User: The target is the Rv2525c-like glycoside hydrolase-like domain-containing protein from Martelella, possibly just one domain of it: MYRIIDTPWDTTAYIPQLKSGGVETVIRYYNLEDSSSLPQKQFQPAEASALAAAGLTMAVVFEQTGGADGKIGDLDPANGSRDAAQALKLAAAIGQPHGSAIYFSVDYDYYESADLQTVESYFAAVSKALKGAYRLGVYGSGTVASAVVGAGHAELIWLAGSTGWSGTEQMLATDNWALFQSEMDITEPLAHDGNTASSAFPNFGQFTLGSGPVS

The starting nanobody, numbered sequentially, is: QVQLAESGGGLVQAGGSLRLSCAASGRTFSLILMGWFRQAPGKERDFVAGIRLSDGSTYYADSVKGRFTITRDNYKNTLYLQMDSLKPEDTAVYYCKGSDLDYSTDIVDFVWGQGTLVTVSS

Predicted structure:
């Protein structure tokens, strides 16, 4: 079992299996609202507390619409302000410590210049709305990640497991990325993806709750 | 541990060809990616070409597409860069790079060779 997993499902019932399997970090989602097909996607305060109590760290990614349902219009700059405001609300509800990261997802292979400009403008709006409270990450292709980081909007790169997406193998070959989905669609103990981390980014924005409770 | 050693650099006239070699030794089964980078004087180190070892897929910087070919000999654990139609702007120190996965930690480390100089004269 990978030490870093991402999942759209509530992990609370599986924490013993995750721990015994060697999981160290669980990546969960922020969103506007869950769908009927993914009714447990949004990370909840009770789950975050259970993960922290079990000694697991967490990371978060904002994604409302992904995969085949995603459209470039979902990344309109007005949606960037809306999505960041919701991410801040959910981060406050979780108790996510300032200075940790929130990733924002671009779950499609955008490579045309007009689409990349729209993505850059979305991330500019997200960055402005976050006001430096959290480190900003981008999940996506190497081409999208290069555009967003190159424009100065994000500092952490999480590469999608779809390595055929534009620029992704090129980015994976560098030491500029923090996380990579190494294996997707793992079914046990619950549906999740496995990730590897770069030694260039030992802090990929992961956190626990009560980040100074013993001091 | 993975170690990388480049060879094959030298002086070549514009329009000429050169083949670089990168010998990998040690725990080579943990390599997941290999590639070539180059650094011209006063410039940052730039990506040239890479190969994903799981499926052999290759990828190139736009500036070298159609002129350079990356290959790997699995039996010799050697990465090659065939450079054809060389231009003076290809002059650089060429570095071999490996991405090394530690399966016990799920951390990828990066390994660099010492570099080999390629000079393309006009």
């Amino acid at each position: 079992m990978y030490r870093i997993i991402d999942t759209p499902w509530d992990t609370t019932a599986y924490i013993p299996q995750l721990k015994s399997g060697g999981v160290e970090t669980v990546i969960r989602y922020y969103n506007l609202e869950d769908s009927s097909s993914l009714p447990q996607k949004q990370f909840q305060p009770a789950e975050a507390s259970a993960l922290a109590a079990a000694g697991l760290t967490m990371a978060v990614v904002f994604e409302q619409t992904g995969g085949a349902d995603g459209k470039i219009g979902d990344l309109d700059p007005a949606n960037g302000s809306r999505d960041a405001a919701q991410a801040l609300k959910l981060a406050a509800a979780i108790g996510q410590p300032h200075g940790s990261a929130i990733y924002f997802s671009v779950d499609y292979d955008y490579y045309e210049s007009a689409d990349l400009q729209t993505v850059e403008s979305y991330f500019a709006a997200v960055s402005k709305a976050l006001k430096g409270a959290y480190r900003l990450g981008v999940y996506g292709s190497g081409t999208v990640a290069s555009a967003v980081v190159g424009a100065g909007h994000a500092e952490l790169i999480w590469l999608a497991g779809s390595t055929g997406w534009s620029g992704t193998e090129q980015m994976l070959a560098t030491d500029n990325w923090a996380l990579f989905q190494s294996e997707m669609d793992i079914t046990e103990p619950l549906a999740h993806d496995g990730n590897t981390a770069s030694s260039a980014f030992p802090n990929f924005g992961q956190f626990t709750l009560g980040s100074g409770p013993v001091s | 541990q993975v170690q990388l050693a480049e060879s094959g650099g030298g002086l070549v006239q514009a329009g000429g060809s050169l083949r670089l070699s990168c010998a990998a030794s040690g725990r080579t089964f943990s390599l997941i990616l290999m590639g070539w980078f180059r650094q011209a004087p006063g410039k940052e180190r730039d990506f040239v070409a890479g190969i994903r070892l799981s499926d052999g897929s290759t990828y190139y910087a736009d500036s070298v597409k159609g002129r350079f070919t990356i290959t790997r000999d699995n039996y010799k654990n050697t990465l090659y860069l065939q450079m054809d139609s060389l231009k003076p702007e290809d002059t650089a120190v060429y570095y071999c790079k490996g991405s090394d996965l530690d399966y016990s930690t799920d951390i990828v480390d990066f390994v660099w060779g010492q570099g080999t100089l390629v000079t393309v004269s006009s």

Where do they meet?

Reply: The binder's CDR3 runs along the target's Thr196 to Ser199, also reaching Tyr2, Arg3, Asp175 and Trp177. CDR1, CDR2 and the framework face a target helix carrying Glu169, Gln170, Leu172 and Ala173. All structures and outcomes here come from computer predictions assessed at the interface, not from measurements.

User: The first step is Asp106→Glu/Ile107→Phe in CDR3. What happens?

Reply: Asp106 touches target Tyr2, Arg3 and Thr196 and hydrogen-bonds to the backbones of Arg3 and Ala197, while Ile107 rests on Ser199. The variant ranks far worse, with no reliable pose. Both side chains grow, which may crowd this stretch.

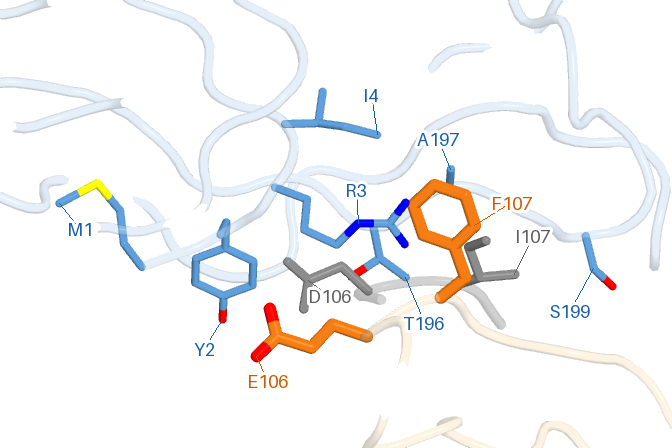
Asp106→Glu/Ile107→Phe near target Tyr2, Arg3 and Ser199, with old side chains gray, new ones orange and target residues blue. Each close-up shows one of several predicted models, with close polar atoms joined by dashes; the text counts only contacts that most of the models share.

User: And Asp106→Asn/Phe110→Ser?

Reply: Phe110, also in CDR3, lies against target Thr174, Asp175, Trp177 and Ser198. The modelled interface deteriorates. Asn106 keeps Tyr2 and Ala197 but loses Arg3 and Thr196. Ser110 hydrogen-bonds to Asp175 and binder Lys97 gains a salt bridge there, apparently too little to replace the lost ring and Arg3 bond.

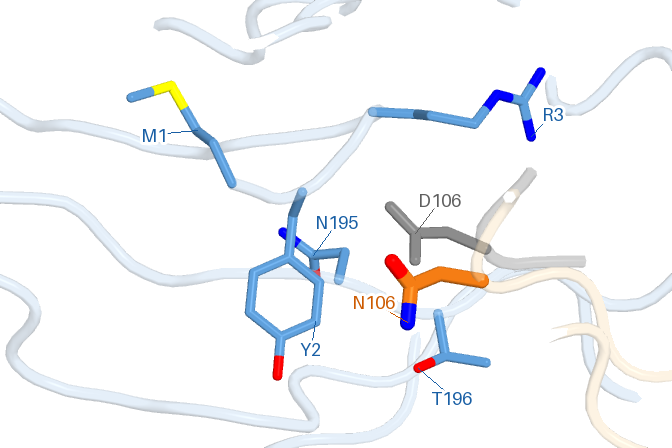
Asp106→Asn beside target Tyr2, Arg3 and Thr196.

User: What about Tyr59→Trp/Phe110→His?

Reply: Tyr59 in CDR2 covers target Glu169, Gln170 and Ala173, and Phe110 sits by Trp177. This ranks far better and becomes the baseline. Trp59 lies on Glu169 and Gln170, with a hydrogen bond to the Glu169 backbone. His110 keeps Asp175 and Trp177 and bonds to Ser198, while binder Trp112 gains a bond to Asp175. Rings that also hydrogen-bond probably suit these partly polar surfaces, though neither swap can be credited alone.

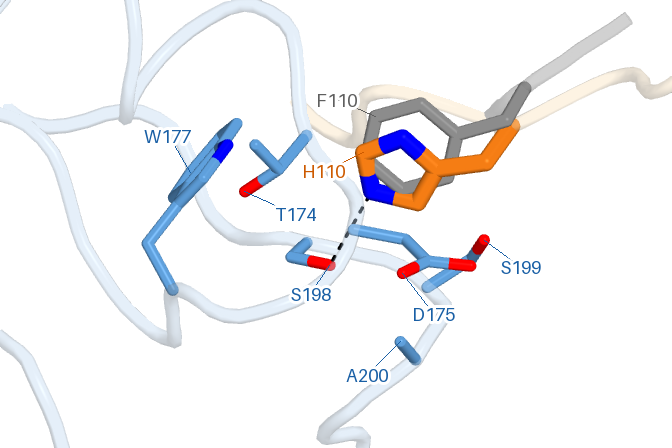
Phe110→His among target Asp175, Trp177 and Ser198.

User: How does Thr28→Val/Phe29→Ser fare?

Reply: Neither CDR1 residue has a lasting contact with the target. The pair is predicted to be beneficial and joins the baseline. The new residues make no steady contact either, so contacts do not explain the gain.

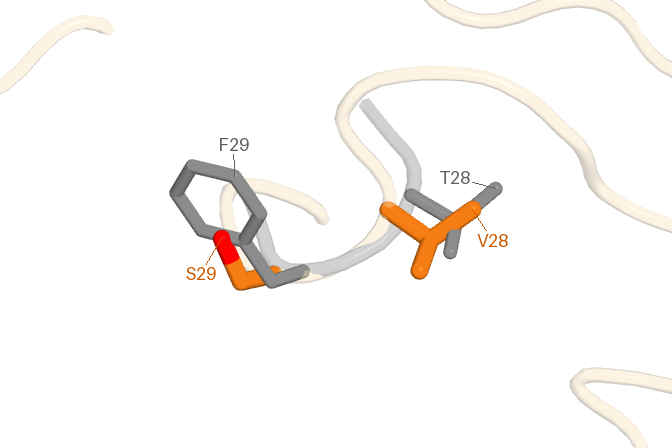
Thr28→Val/Phe29→Ser, with no target residue near enough to draw.

User: What comes of Lys97→Asn/Leu101→Glu?

Reply: In CDR3, Lys97 touches target Ala173 and hydrogen-bonds to its backbone, while Leu101 only grazes Thr196. The design ranks far worse and has no dependable placement. Asparagine may be too short to reach Ala173, and both swaps make the loop more negative near an acidic patch.

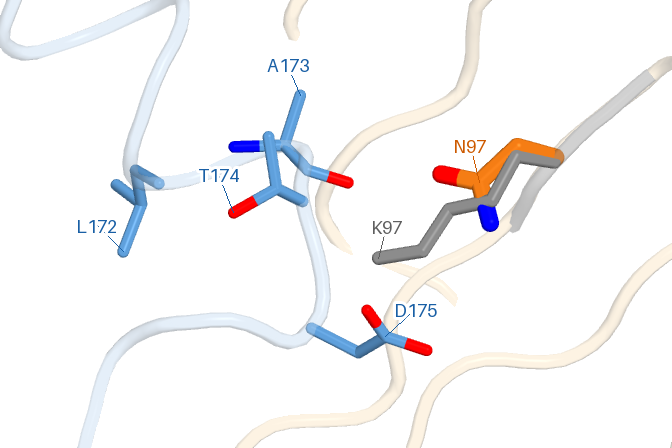
Lys97→Asn overlaid on the baseline pose, by target Ala173 and Asp175.

User: And Ser57→Tyr/Ser104→Asn?

Reply: Ser57 in CDR2 now just brushes target Glu169, and the backbone of Ser104 in CDR3 bonds to Arg3. This ranks worse. Tyr57 leans on Glu169 and Asn104 keeps the backbone bond, so the contacts leave the decline unexplained.

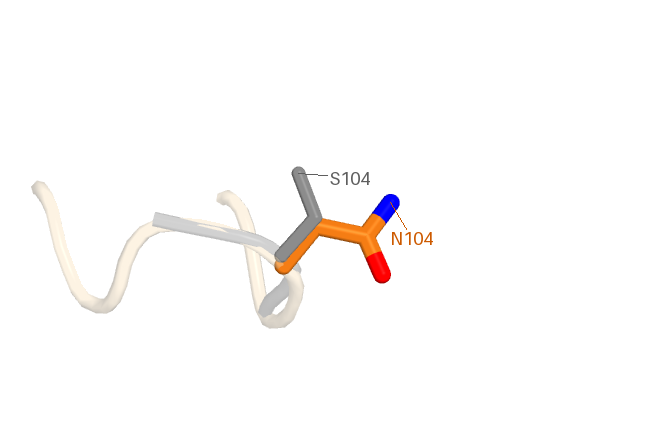
Ser104→Asn, with no target residue close enough to show.

User: What does Ser57→Arg/Asp109→Tyr do?

Reply: Besides Ser57's light touch on target Glu169, this affects a hydrogen bond from CDR3's Asp109 to Ser199. It is predicted to be neutral, and the baseline stays. Arg57 forms a salt bridge with Glu169, while Tyr109 touches Ser199 without bonding. A gain and a loss may cancel.

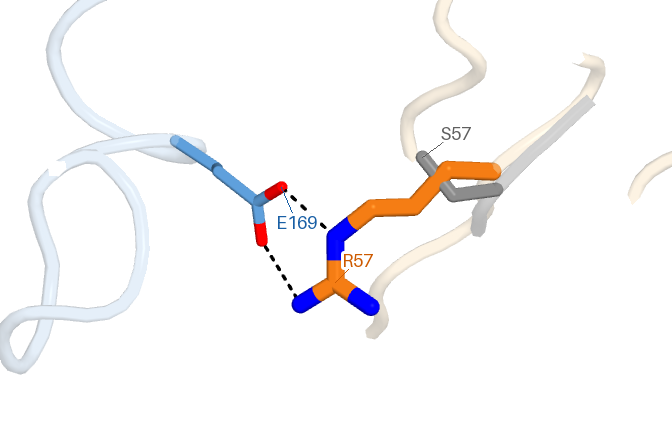
Ser57→Arg next to target Glu169.

User: And Ser57→Met/Asp109→Pro, at the same positions?

Reply: The target partners are again Glu169 and Ser199. Here the modelled interface deteriorates sharply, and no convincing pose emerges. Proline cannot supply aspartate's hydrogen bond and restricts the backbone, so it may distort CDR3, although methionine could contribute.

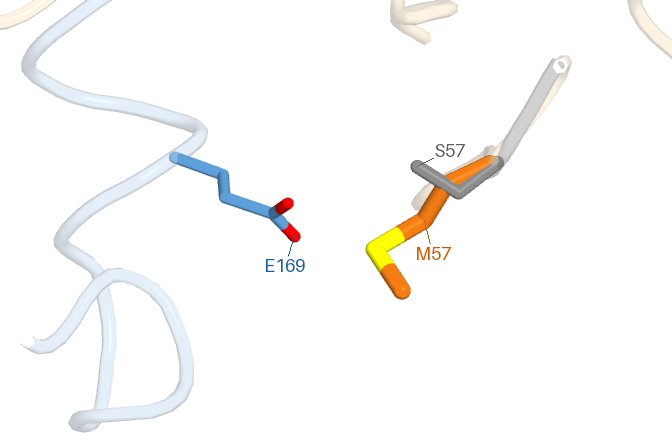
Ser57→Met overlaid on the baseline pose, beside target Glu169.

User: How about Leu33→Met/Leu101→Ala?

Reply: Leu33 in CDR1 rests on target Leu172, and Leu101 skims Thr196. The swaps are predicted to be deleterious. Met33 keeps Leu172 and adds Ala173, but both Ala101 and binder Asp106 lose Thr196. Thinner packing there may be the cost.

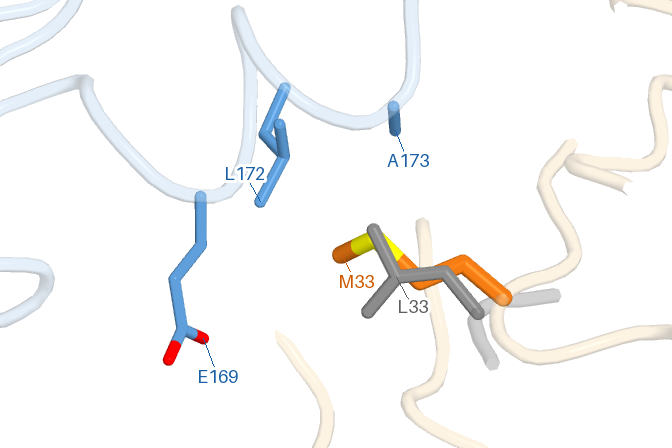
Leu33→Met facing target Glu169, Leu172 and Ala173.

User: What happens with Leu33→Trp/Lys97→Trp?

Reply: The old residues meet neighbors on the target helix, Leu172 and Ala173. The result ranks far worse, with the binder's position left uncertain. Two bulky rings probably cannot fit there, and lysine's charged tip is gone.

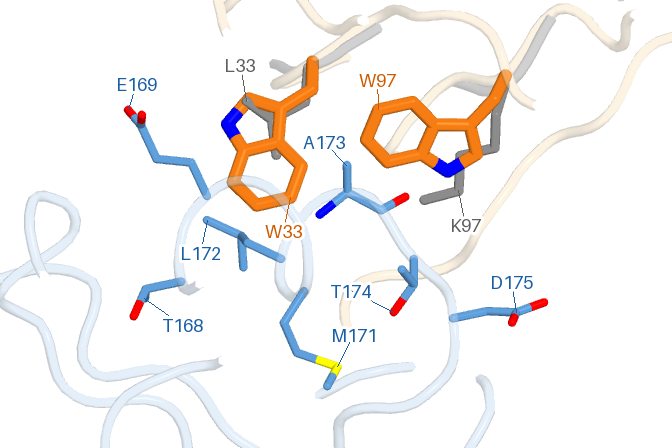
Leu33→Trp/Lys97→Trp overlaid on the baseline pose, near target Leu172, Ala173 and Asp175.

User: And Leu33→Lys/Trp59→Ser?

Reply: Leu33 touches target Leu172, and Trp59 covers Glu169 and Gln170. The prediction is strongly deleterious. Lys33 gains a salt bridge and a hydrogen bond with Glu169 and touches Ala173, but leaves Leu172, while Ser59 hardly reaches Glu169. The new polar contacts seem a poor trade for the lost packing.

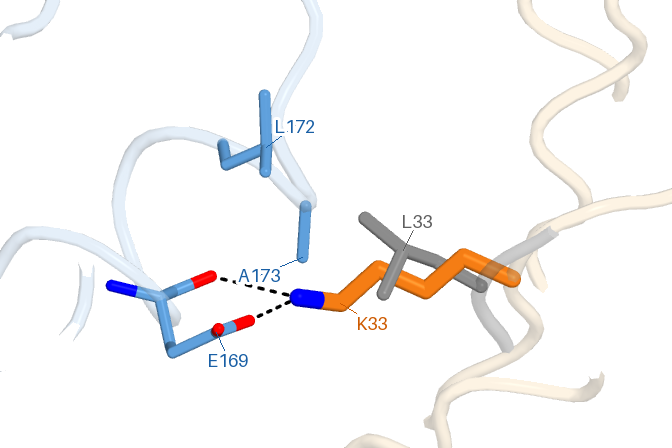
Leu33→Lys by target Glu169, Leu172 and Ala173.

User: What of Leu33→Pro/Asp55→Ser?

Reply: Leu33 has its contact with target Leu172, while Asp55 in CDR2 has no steady partner. The modelled interface improves, making this the baseline. Pro33 meets both Glu169 and Leu172, and Ser55 stays clear. Binder Asp106 loses Thr196, but Leu31 now settles on target Phe180, Ser182 and Thr196. Proline may shape CDR1 so that Leu31 reaches this patch.

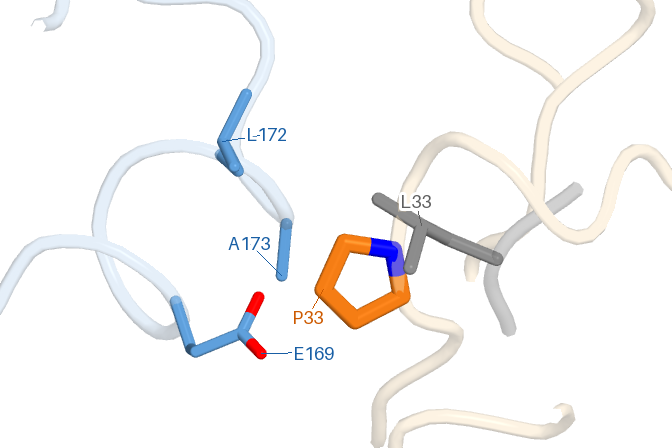
Leu33→Pro against target Glu169, Leu172 and Ala173.

User: How does Thr105→Ser/Asp106→Phe do?

Reply: Thr105 in CDR3 grazes target Arg3, while Asp106 touches Tyr2 and bonds to the Arg3 and Ala197 backbones. The variant ranks far worse and lacks a trustworthy pose. A large nonpolar ring likely suits this polar spot poorly.

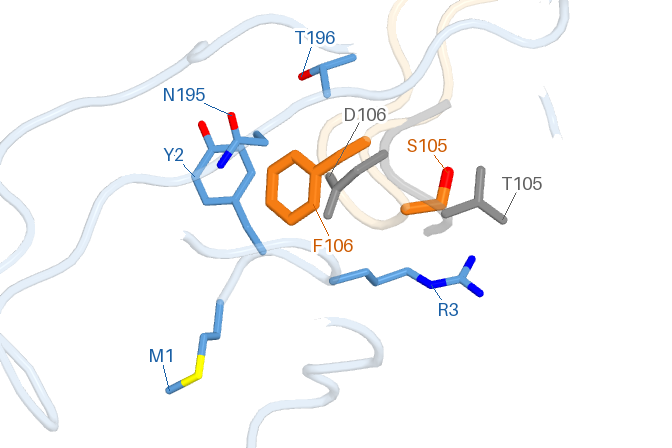
Thr105→Ser/Asp106→Phe overlaid on the baseline pose, near target Tyr2, Arg3 and Thr196.

User: And Pro33→Val/Ser104→Glu?

Reply: Pro33 sits on target Glu169 and Leu172, and Ser104 now has only a faint contact with Arg3. This step ranks worse. Glu104 bonds to Arg3 through its backbone, but Val33 touches only Ala173, and binder Leu31 leaves its patch. That fits the idea that proline positions the loop.

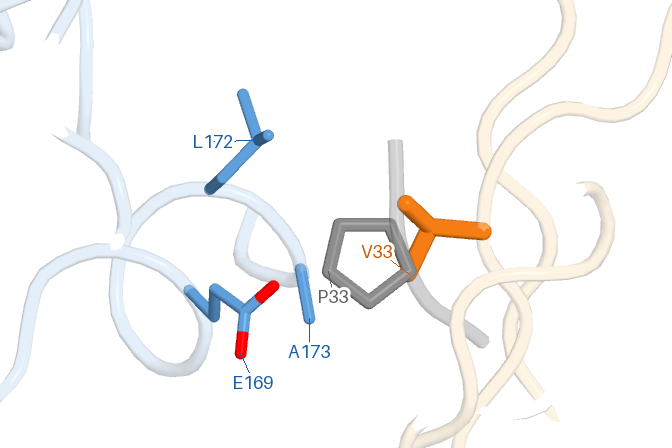
Pro33→Val near target Glu169, Leu172 and Ala173.

User: What about Lys97→Glu/Ile107→Thr?

Reply: Lys97 bonds to the target's Ala173 backbone, and Ile107 lies on Ser199. The modelled interface deteriorates greatly. Thr107 keeps Ser199, but Glu97 scarcely meets Ala173 and the binder shifts, parting its Val108 from target Trp177 and its Trp112 from Asp175. Glutamate cannot donate lysine's hydrogen bond and may be repelled by Asp175.

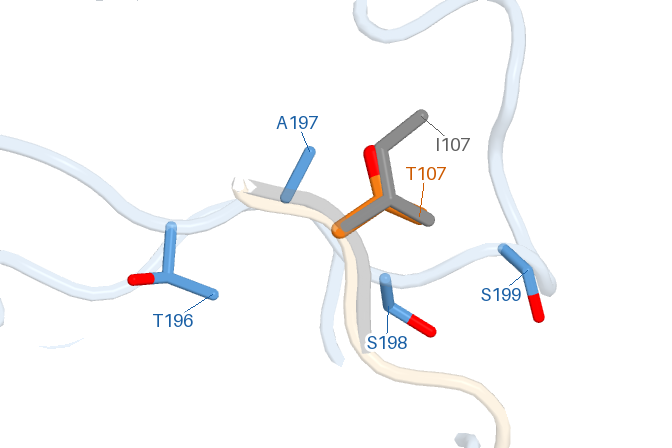
Ile107→Thr alongside target Ala197, Ser198 and Ser199.

User: And Asp106→Trp/Val108→Thr?

Reply: Asp106 bonds to target Arg3 and Ala197. Val108 touches Trp177 and Thr196 and pairs its backbone with Ala197 and Ser199. Together the swaps rank far worse, and the complex cannot be placed reliably. Tryptophan may disrupt the backbone pairing, while threonine puts a hydroxyl into a nonpolar contact.

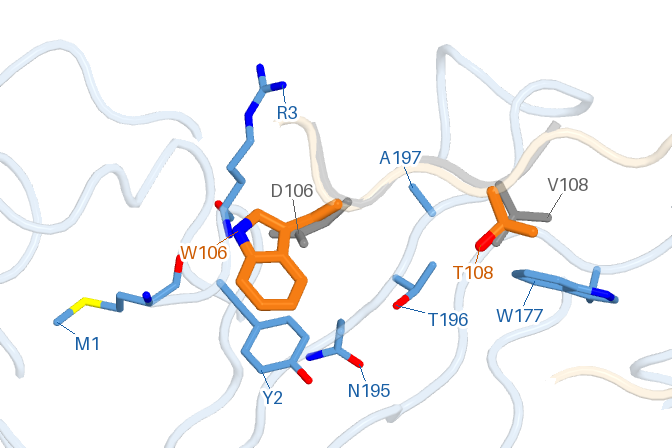
Asp106→Trp/Val108→Thr overlaid on the baseline pose, by target Arg3, Trp177 and Ala197.

User: What is predicted for Asp106→Gly/His110→Tyr?

Reply: Asp106 links target Tyr2, Arg3 and Ala197, while His110 lies on Asp175 and Trp177 and bonds to Ser198. The pair is predicted to be highly deleterious, with no clear pose. Glycine removes aspartate's side chain and may loosen the loop, and tyrosine may be too long for histidine's niche.

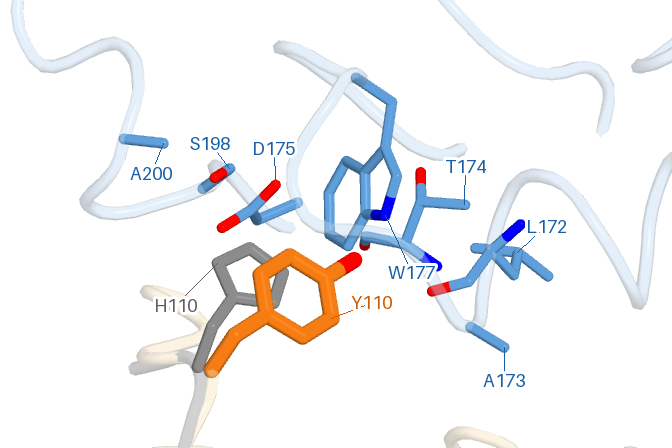
His110→Tyr overlaid on the baseline pose, among target Asp175, Trp177 and Ser198.

User: And Pro33→Leu/Asp109→His?

Reply: Pro33 touches target Glu169 and Leu172, and Asp109 bonds to Ser199. It ranks worse. His109 touches Ser199 without the bond, and Leu33 keeps only Leu172. Binder Asp106 regains packing on Arg3 and Thr196, but Leu31 again leaves its patch, suggesting that contact depends on Pro33.

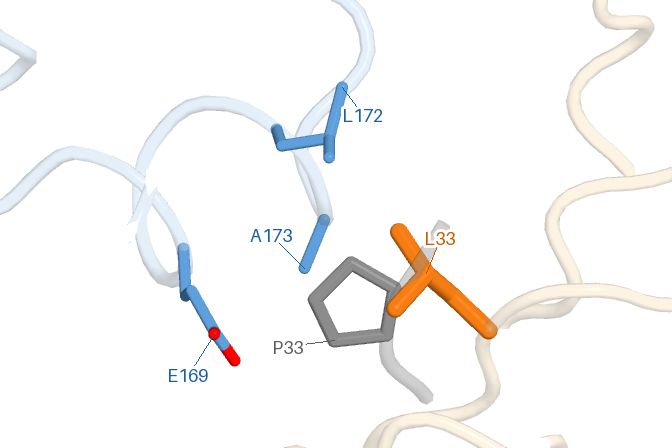
Pro33→Leu beside target Glu169, Leu172 and Ala173.

User: Which design comes out on top?

Reply: The one carrying Thr28→Val/Phe29→Ser/Leu33→Pro/Asp55→Ser/Tyr59→Trp/Phe110→His. It ranks far better than the start, with a confidently predicted interface, though real binding is unknown.

Its sequence is: QVQLAESGGGLVQAGGSLRLSCAASGRVSSLIPMGWFRQAPGKERDFVAGIRLSSGSTWYADSVKGRFTITRDNYKNTLYLQMDSLKPEDTAVYYCKGSDLDYSTDIVDHVWGQGTLVTVSS

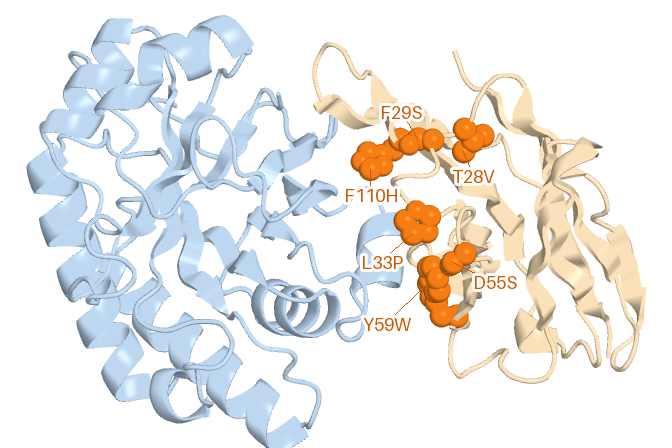
The whole final complex, with the target pale blue, the binder pale orange and side chains that differ from the start as orange spheres.

User: So what does this target want from a binder?

Reply: The predictions favor a CDR3 whose backbone pairs with target Ala197 and Ser199 through binder positions 106 and 108. Position 106 appears to need a short acidic side chain, since every variant replacing that aspartate ranks lower. The favored loop also has nonpolar Val108 against target Trp177, Asp109 bonding to Ser199, and a compact polar ring, His110, bonding to Ser198.

At the target helix, they favor long, positive Lys97 reaching the Ala173 backbone and a broad aromatic, Trp59, over Glu169 and Gln170. Pro33 sits on target Leu172 and seems to bring the binder's Leu31 onto Phe180, Ser182 and Thr196.

They disfavor bulk at 33, 97 or 106, an acid at 97, proline at 109, and giving up the rings at 59 or 110, even when polar contacts appear in return. All swaps come in pairs, so these single-position preferences remain inferences.